# Substitutions in a minibinder against a hydrogenase maturation protease

The target is a hydrogenase maturation protease from Pseudomonadota.

Target sequence: MMDMKVPDQKILIAGVGNVLQGDDGFGIELAHRLMEREDLSQTIKVIETGIGGMSLIQELMYGYNALVILDAYKNNGTPGRLYMLEPVFPDMSDLSVHELHDYFSDTHYATPMRALNFLTHIDRLPDTIRIIGCEPEEIDDLRIGLSPPVADAIEEAMQMVLTWIDNYLNAINCAQHETV

Starting binder sequence: MIEPSDEAITDEEYEALLELRREFGFDPDVEIVLRALYTIGDFRLLIFSPEDADDDDALVIAHNDRTSLGILGASLAQAEAFAERLAEVLAER

The two are predicted to dock like this:
């Protein structure tokens, strides 16, 4: 099927995590389900990214207007609870190369934050970034498959992504019309 | 097209390589060699790979005074493409 030419708005959806560690596979499972849909606009690209981060960084260097990260997110909530978050970047200006690398290596979602921090310094950070997180039940055990509360959250999470996309595109159109 | 630099790897860059090796659990008996060093704007970008691996598992370190990025699990071709894309992005400034 030939792809139609799409508007200049480009949205990247990136599933992050490790399917071999239980609920840490949330982002990958949701991304995989989004890839299976036939009704997504051609302005939307969905990727799955591993711990190395090369595919996320290389893709974002093409230039995107929005990024949605799908990830397990520990926030002391009830397992399966969903969050909509914006990332925060610390000031790293006084650290050595080694210290900068150590900082990002010590967090369990370091790869997307590492990539986003790097992109701020080359003018390739998308203007709009959101994280859709799901509270895990278990991520320390080596196993394949989501816990029941996280698995039960997948459909609501998908609707959250789709709704966010629609709202984002509508807001961009209205803002361009209404802003001086 | 960018060209490799003649500059030597720094001690801090070597320590960053050691951290990447620990993260991926590289066999300590496998020698990791520097394949290229690029100076791209205010960044230094280094590409390493195992000397004898059939499957190119490149390790990339890109850094300047403000940020550092370590990338694992790339092929050499992907690592070179990243270097060229970074040069293109920085040339647009």
């Amino acid at each position: 099927m030939m792809d139609m030419k799409v508007p200049d708005q480009k949205i990247l959806i990136a599933g992050v995590g490790n399917v071999l560690q239980g609920d840490d596979g949330f982002g990958i499972e949701l991304a995989h389900r989004l890839m299976e849909r036939e009704d997504l606009s051609q302005t939307i690209k969905v990727i799955e990214t591993g711990i190395g981060g090369m595919s996320l960084i290389q893709e974002l260097m093409y230039g995107y207007n929005a990024l949605v990260i799908l990830d397990a997110y520990k926030n002391n909530g009830t397992p399966g609870r969903l969050y909509m978050l914006e990332p925060v970047f610390p000031d790293m200006s006084d650290l050595s190369v080694h210290e900068l690398h150590d900082y990002f290596s010590d967090t369990h979602y370091a790869t997307p934050m590492r990539a986003l921090n790097f992109l701020t310094h080359i003018d390739r950070l998308p203007d709009t970034i959101r994280i859709i997180g799901c509270e895990p039940e278990e991520i320390d055990d080596l196993r394949i498959g989501l816990s029941p509360p996280v698995a039960d959250a997948i459909e609501e999470a998908m609707q959250m992504v789709l709704t966010w996309i629609d709202n984002y595109l509508n807001a961009i159109n209205c803002a361009q019309h209404e802003t001086v | 097209m960018i060209e490799p630099s003649d500059e030597a790897i720094t001690d801090e860059e070597y320590e960053a390589l050691l951290e990447l090796r620990r993260e991926f659990g590289f066999d300590p008996d496998v020698e990791i060699v520097l394949r290229a060093l690029y100076t791209i704007g205010d960044f230094r970008l280094l590409i390493f790979s195992p000397e004898d691996a059939d499957d190119d598992d490149a390790l990339v370190i890109a850094h300047n005074d403000r940020t550092s990025l370590g990338i694992l699990g790339a092929s050499l071709a992907q690592a070179e493409a990243f270097a060229e894309r970074l040069a293109e992005v920085l040339a647009e400034r």

All structures and effects described here come from computation, not from experiment.

## V89L + R93K

Consider V89L + R93K, which is predicted to hurt binding. In the binder's second helix, Leu89 meets the same target residues as valine: Met61, Ile122 and Arg124. At the binder's tip, Lys93 loses the hydrogen bond that arginine makes to the backbone of target His121. That loss may matter, but the two substitutions cannot be separated. The starting design remains the current lead.

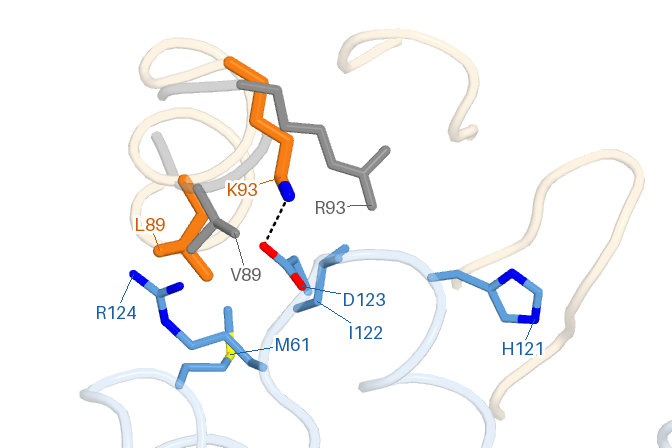
V89L + R93K beside target Met61, His121, Ile122, Asp123 and Arg124, with old side chains gray, new ones orange and target residues blue. Here and below, any dashes link polar atoms that lie close in one sampled model; the text counts only contacts that most of the models share.

## A74V

If the binder undergoes A74V, its complex is expected to form far less readily. Ala74, in a binder loop, only grazes target Met54, and valine finds no lasting contact. Elsewhere, binder Ala62 parts from target Phe118, and binder Phe82 from target Ile57. A branched side chain may distort the loop, and it is not kept.

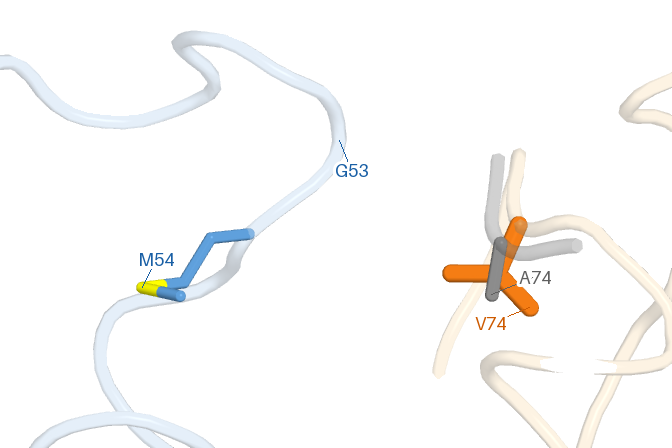
A74V with target Gly53 and Met54.

## A16L + L86G

The A16L + L86G variant has far weaker predicted binding than the current lead, and no reliable bound arrangement emerges. Ala16, in the binder's first helix, lies at the fringe of the interface, while Leu86 in the second rests against target Met61, Phe118 and Ile122. Glycine removes that hydrophobic surface and tends to destabilize helices, although the added bulk of Leu16 may also contribute.

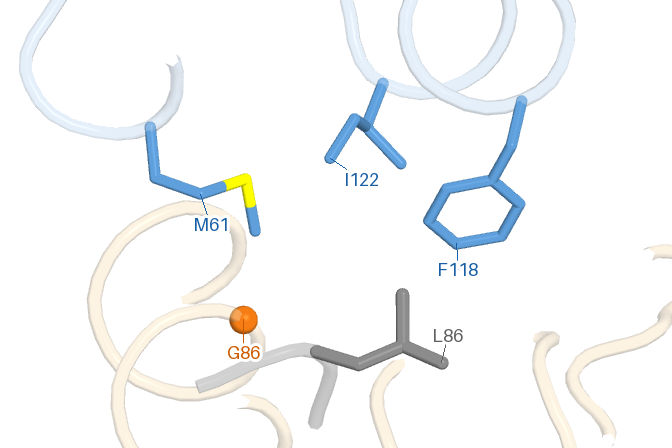
L86G with target Met61, Phe118 and Ile122.

## I71L

In mutant I71L, predicted binding is enhanced. On the binder's fourth strand, isoleucine touches target Met54 and Ile57, whereas leucine touches Gly53 and Met54. The binder shifts: its Phe24 reaches target Gly52, and its Val60 and Gln78 reach Met54. Binder Glu19 leaves the like-charged target Asp102, though binder Phe82 also loses target Phe118. Moving the side chain's branch point outward seems to allow a better fit around Met54. This variant becomes the current lead.

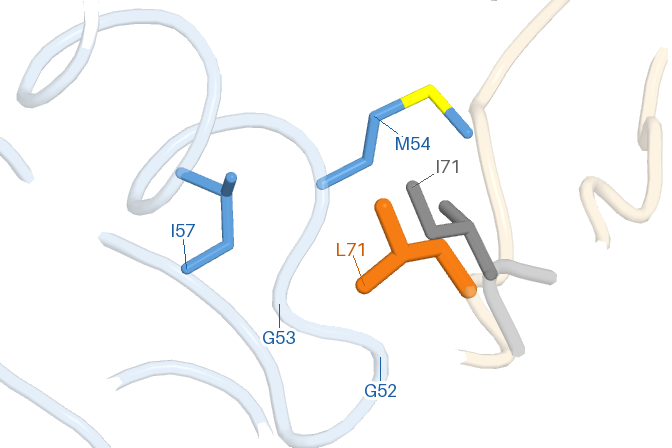
I71L with target Gly52, Gly53, Met54 and Ile57.

## L69A + L72G

For L69A + L72G, the predicted binding outlook is strongly negative, with no trustworthy placement on the target. Both substitutions trim the binder's fourth strand. Leu69 covers target Ile57, Arg114 and Phe118, and Leu72 brushes target Gly52 and Met54. Lost nonpolar surface, a floppier strand or both could be responsible, and the leucines stay.

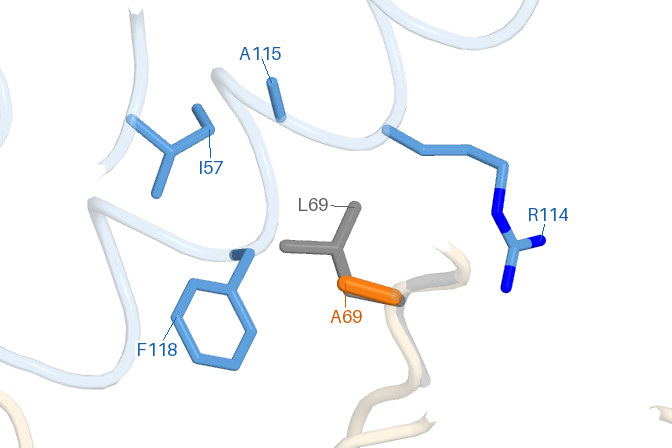
L69A, laid onto the earlier design's pose, with target Ile57, Arg114, Ala115 and Phe118.

## T67A + L72S

The model suggests that T67A + L72S leaves affinity much lower than before. In a binder loop, Thr67 touches target Phe118 and His121, but alanine reaches only His121. Ser72, like the leucine it replaces, hardly meets the target. Binder Gln78 also loses its contact with target Met54 and its hydrogen bonds to target Ser55 and Gln58. Either substitution might loosen the fit, and neither is retained.

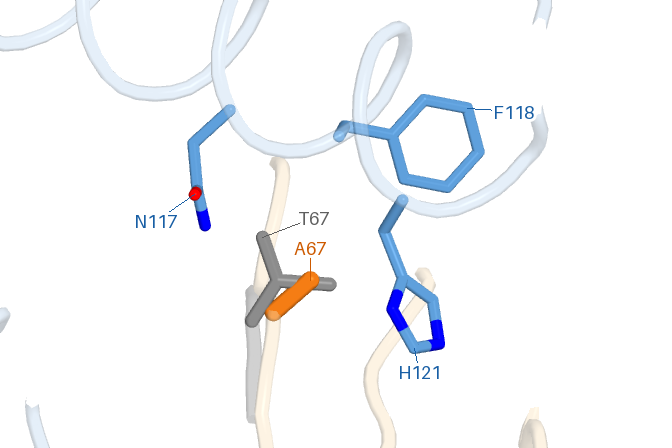
T67A, with the old binder laid onto the new pose, beside target Asn117, Phe118 and His121.

## F24I + V89L

Take F24I + V89L, which is predicted to weaken binding. Phe24, in the binder's first helix, lies against target Gly52, a contact that isoleucine does not sustain. An exposed glycine offers a flat surface that may suit a ring. Binder Leu89 keeps target Ile122 and Arg124 but loses Met61, and binder Gln78 again gives up its hydrogen bonds. The current lead stands.

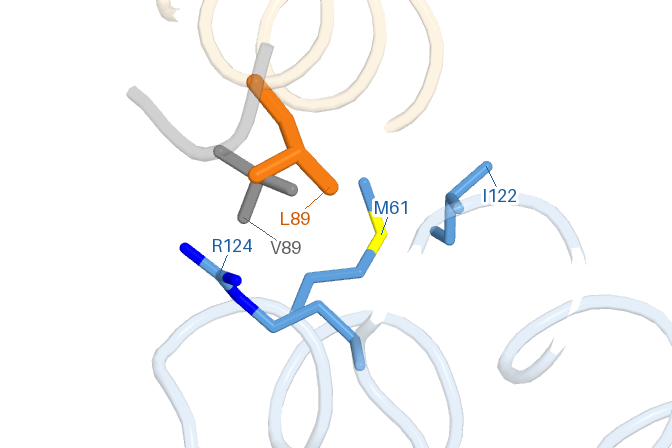
V89L with target Met61, Ile122 and Arg124.

## F82Y

With F82Y, the complex is expected to form less readily. In the binder's second helix, both rings contact target Met54, Ile57, Gln58 and Met61, so the contacts do not explain the decline. Burying a hydroxyl in this largely nonpolar patch may cost hydration without supplying a compensating hydrogen bond. Phenylalanine stays.

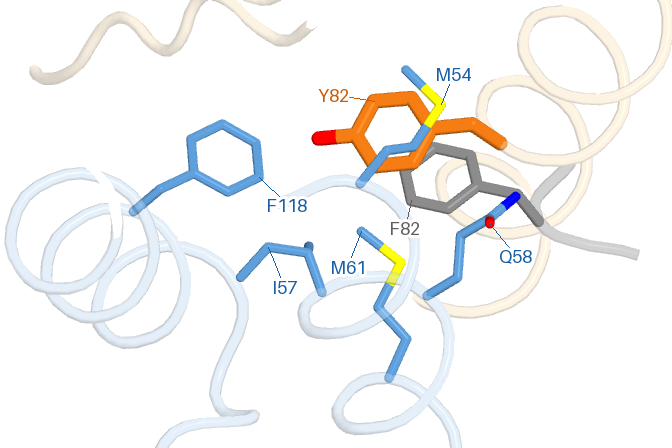
F82Y with target Met54, Ile57, Gln58, Met61 and Phe118.

## I9L + T67D

For the I9L + T67D variant, modelled binding is weaker than that of the current lead. Binder loop position 9 has no consistent target contact with either residue. Binder Asp67 gains a hydrogen bond to target His121 but loses target Phe118, as does binder Ala62. The new polar contact may not repay the uncovering of an aromatic ring, though a contribution from I9L cannot be excluded.

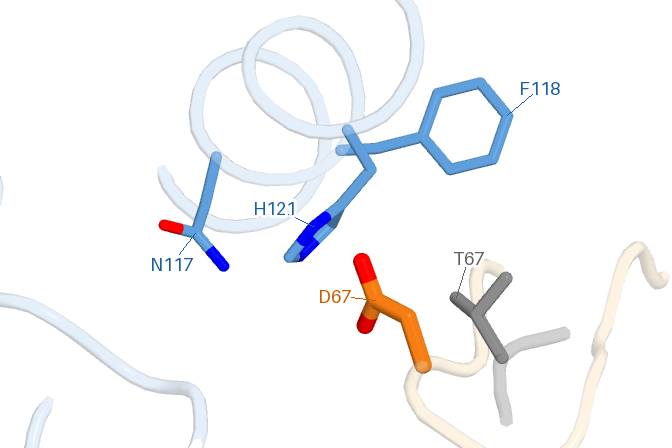
T67D with target Asn117, Phe118 and His121.

## A81V

In mutant A81V, predicted binding is essentially preserved. At this position in the binder's second helix, alanine and valine both merely skim target Gln58. Extra nonpolar bulk seems to offer little beside a polar amide, and the substitution is not carried forward.

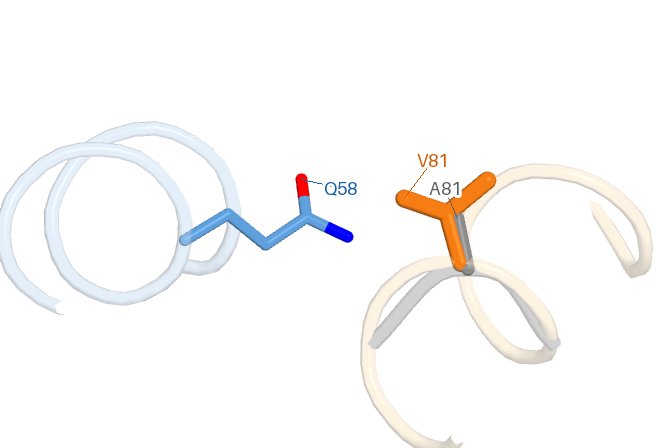
A81V, with the old binder laid onto the new pose, beside target Gln58.

## L69E + R93Y

The computed binding outlook for L69E + R93Y is sharply negative. Binder Glu69 forms a salt bridge with target Arg114 and still touches Phe118, but it loses Ile57. Binder Tyr93 lacks arginine's hydrogen bond to the backbone of target His121. That loss, the cost of placing a charge among hydrophobic residues, or both may outweigh the salt bridge.

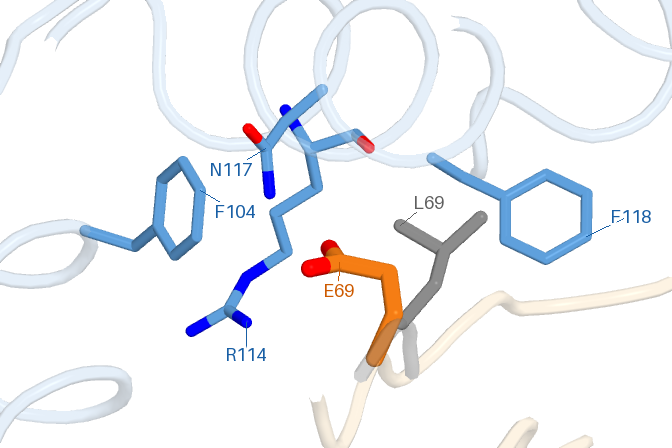
L69E, with the old binder laid onto the new pose, beside target Phe104, Arg114, Asn117 and Phe118.

## R66G

The model suggests that R66G lowers affinity greatly. Arg66, in a binder loop, has only a glancing contact with target His121, too little to explain the result. With glycine the binder moves, and its Gln78 loses the hydrogen bonds to target Ser55 and Gln58. Arginine may help hold the loop in shape, and it is kept.

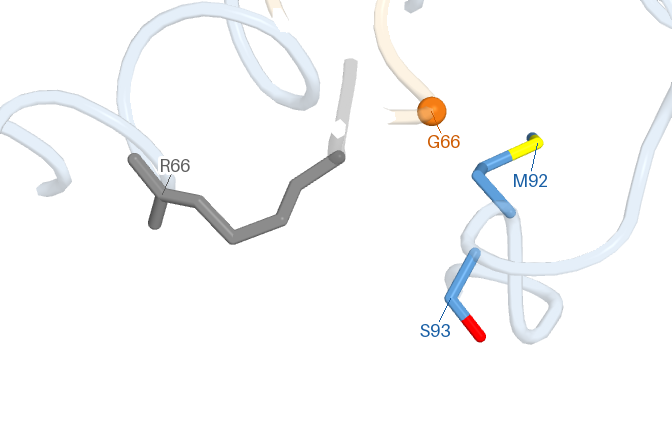
R66G, with the old binder laid onto the new pose, beside target Met92 and Ser93.

## T67V + G73R

Consider T67V + G73R, which is predicted to hurt binding severely. Binder Val67 retains target His121 but loses Phe118. On the binder's fourth strand, Gly73 lies just beside target Met54, while arginine makes no stable contact. The binder repositions, gaining contacts with His121 but losing those of its Phe24 with target Gly52 and its Gln78 with target Ser55. Arginine may be too large here, although its effect is not isolated.

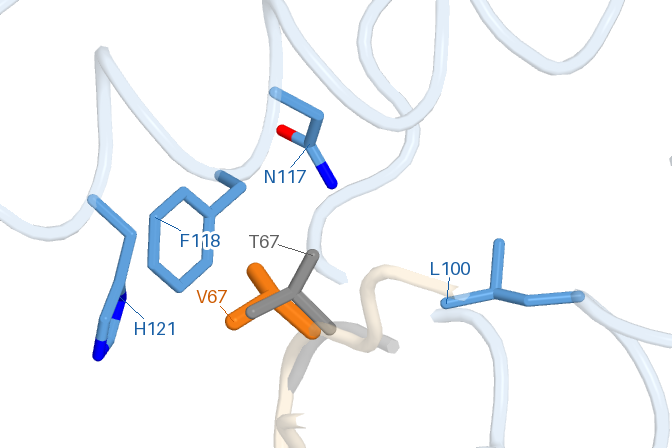
T67V, with the old binder laid onto the new pose, beside target Leu100, Asn117, Phe118 and His121.

## V89I

If the binder undergoes V89I, its complex is expected to form about as readily as before. Isoleucine keeps valine's contacts with target Met61, Ile122 and Arg124, and changes elsewhere bring no clear net gain. Both residues branch at the beta carbon, a shape that may fit better than leucine, though leucine appears only in paired substitutions. The current lead keeps valine.

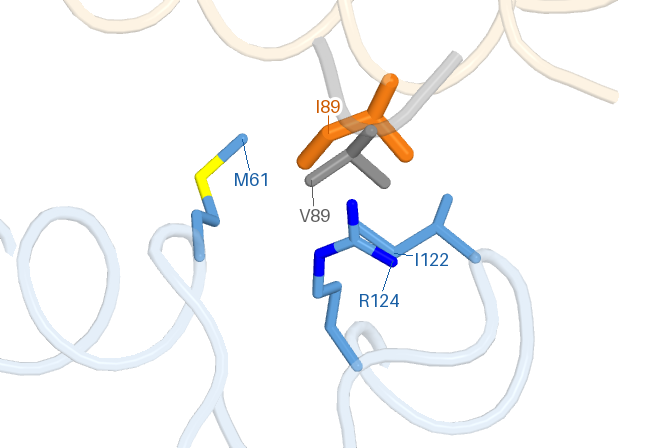
V89I with target Met61, Ile122 and Arg124.

## F43R + S68V

The F43R + S68V variant has far weaker predicted binding than the current lead. Phe43, on the binder's second strand, sits against target Phe118 and Ile122. Arginine keeps Phe118 and hydrogen-bonds to the backbone of target His121, but loses Ile122. On the binder's fourth strand, Val68 adds a contact with target Val97 that serine lacks. A charged group may be a poor replacement for the ring, though either substitution could be responsible.

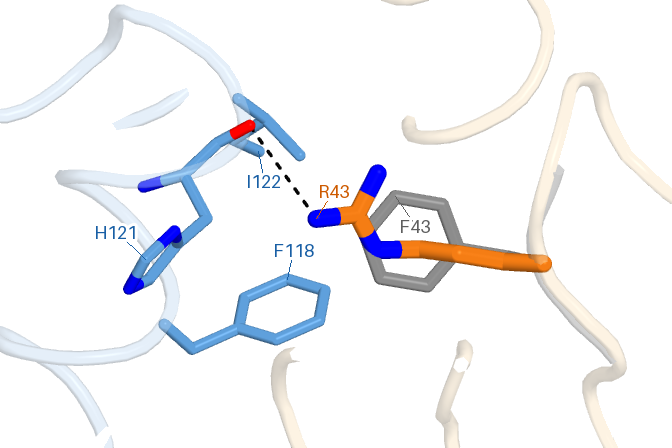
F43R, with the old binder laid onto the new pose, beside target Phe118, His121 and Ile122.

## F24Y + F82K

In mutant F24Y + F82K, predicted binding is greatly diminished, and the binder finds no dependable position. Tyr24 adds a hydroxyl to the binder ring that meets target Gly52. Lys82 replaces the binder ring lying among target Met54, Ile57, Gln58 and Met61. Together with F82Y, this suggests that the patch disfavors polar groups, although Tyr24 may share responsibility.

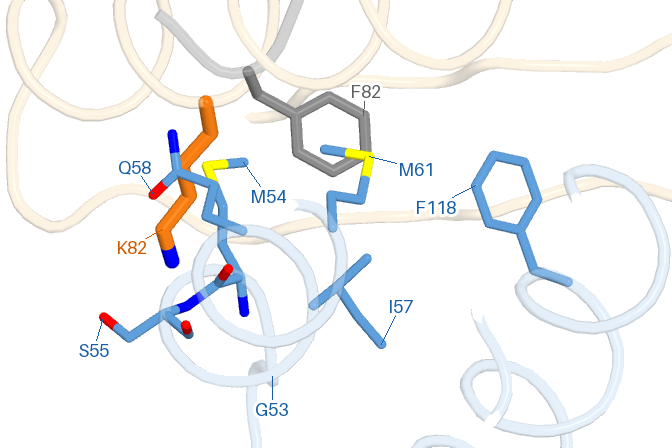
F82K, laid onto the earlier design's pose, with target Gly53, Met54, Ser55, Ile57, Gln58, Met61 and Phe118.

## L69M + A81S

For L69M + A81S, the predicted binding outlook is positive. Binder Met69 keeps target Ile57 and Phe118 and exchanges Arg114 for Ala115. Unlike alanine or glutamate, methionine is both long and nonpolar, and its flexibility may help it fit. Binder Ser81 hydrogen-bonds to target Gln58, which neither alanine nor valine does, while binder Gln78 releases that residue. Binder Leu72 and Ala79 also settle against target Gly52 and Met54, respectively. The gain cannot be assigned to either substitution, and both join I71L in the current lead.

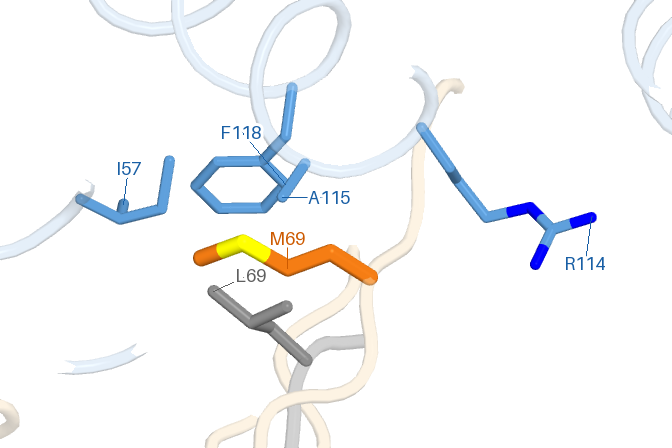
L69M with target Ile57, Arg114, Ala115 and Phe118.

## L72G

The model suggests that L72G leaves affinity far lower than before. Binder Leu72 both rests against target Gly52 and forms a backbone-to-backbone hydrogen bond with it. Glycine keeps only the bond, while binder Gln78 and Ala79 lose target Met54, and Gln78 also loses target Ser55. As the earlier glycine and serine variants hint, a large nonpolar side chain seems to brace this region. Leucine stays.

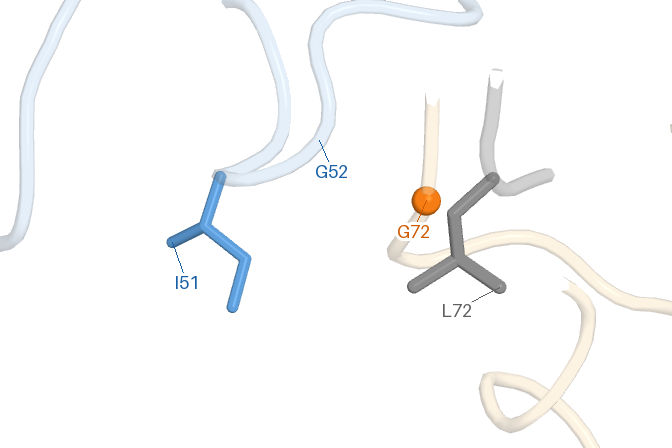
L72G with target Ile51 and Gly52.

## The resulting design

The best design overall carries L69M + I71L + A81S. Its predicted binding is far better than that of the starting design, and its interface is modelled with confidence.

Final binder sequence: MIEPSDEAITDEEYEALLELRREFGFDPDVEIVLRALYTIGDFRLLIFSPEDADDDDALVIAHNDRTSMGLLGASLAQAESFAERLAEVLAER

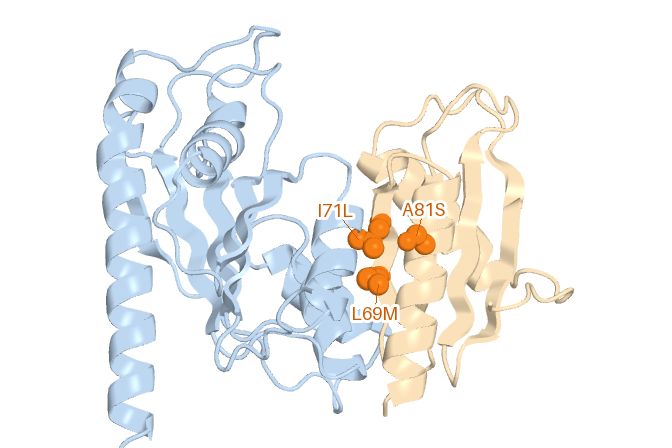
The whole final complex, with the target pale blue, the binder pale orange and the side chains that differ from the start as orange spheres.

## What the target wants from a binder

The predictions favor nonpolar cover for target Met54, Ile57, Met61, Phe118 and Ile122. On the binder's strands, this comes from Phe43, Met69 and Leu71, with Leu72 against target Gly52. In its second helix, Phe82, Leu86 and valine or isoleucine at position 89 extend the surface. The clearest evidence, from single substitutions, supports Leu71, Leu72 and Phe82.

Around this core, the favored design pairs binder Gln78 with target Ser55, binder Ser81 with target Gln58, binder Glu92 with target Arg124, and binder Arg93 with the backbone of target His121. It also retains binder Phe24, Arg66 and Thr67, and small residues at positions 73 and 74.

The predictions disfavor glycine at binder positions 66 and 72, valine at 74 and a hydroxyl on the ring at 82. Paired substitutions also caution against charges at 43, 69 and 82 and glycine at 86. On this target, a new hydrogen bond or salt bridge is not expected to compensate for lost hydrophobic contact.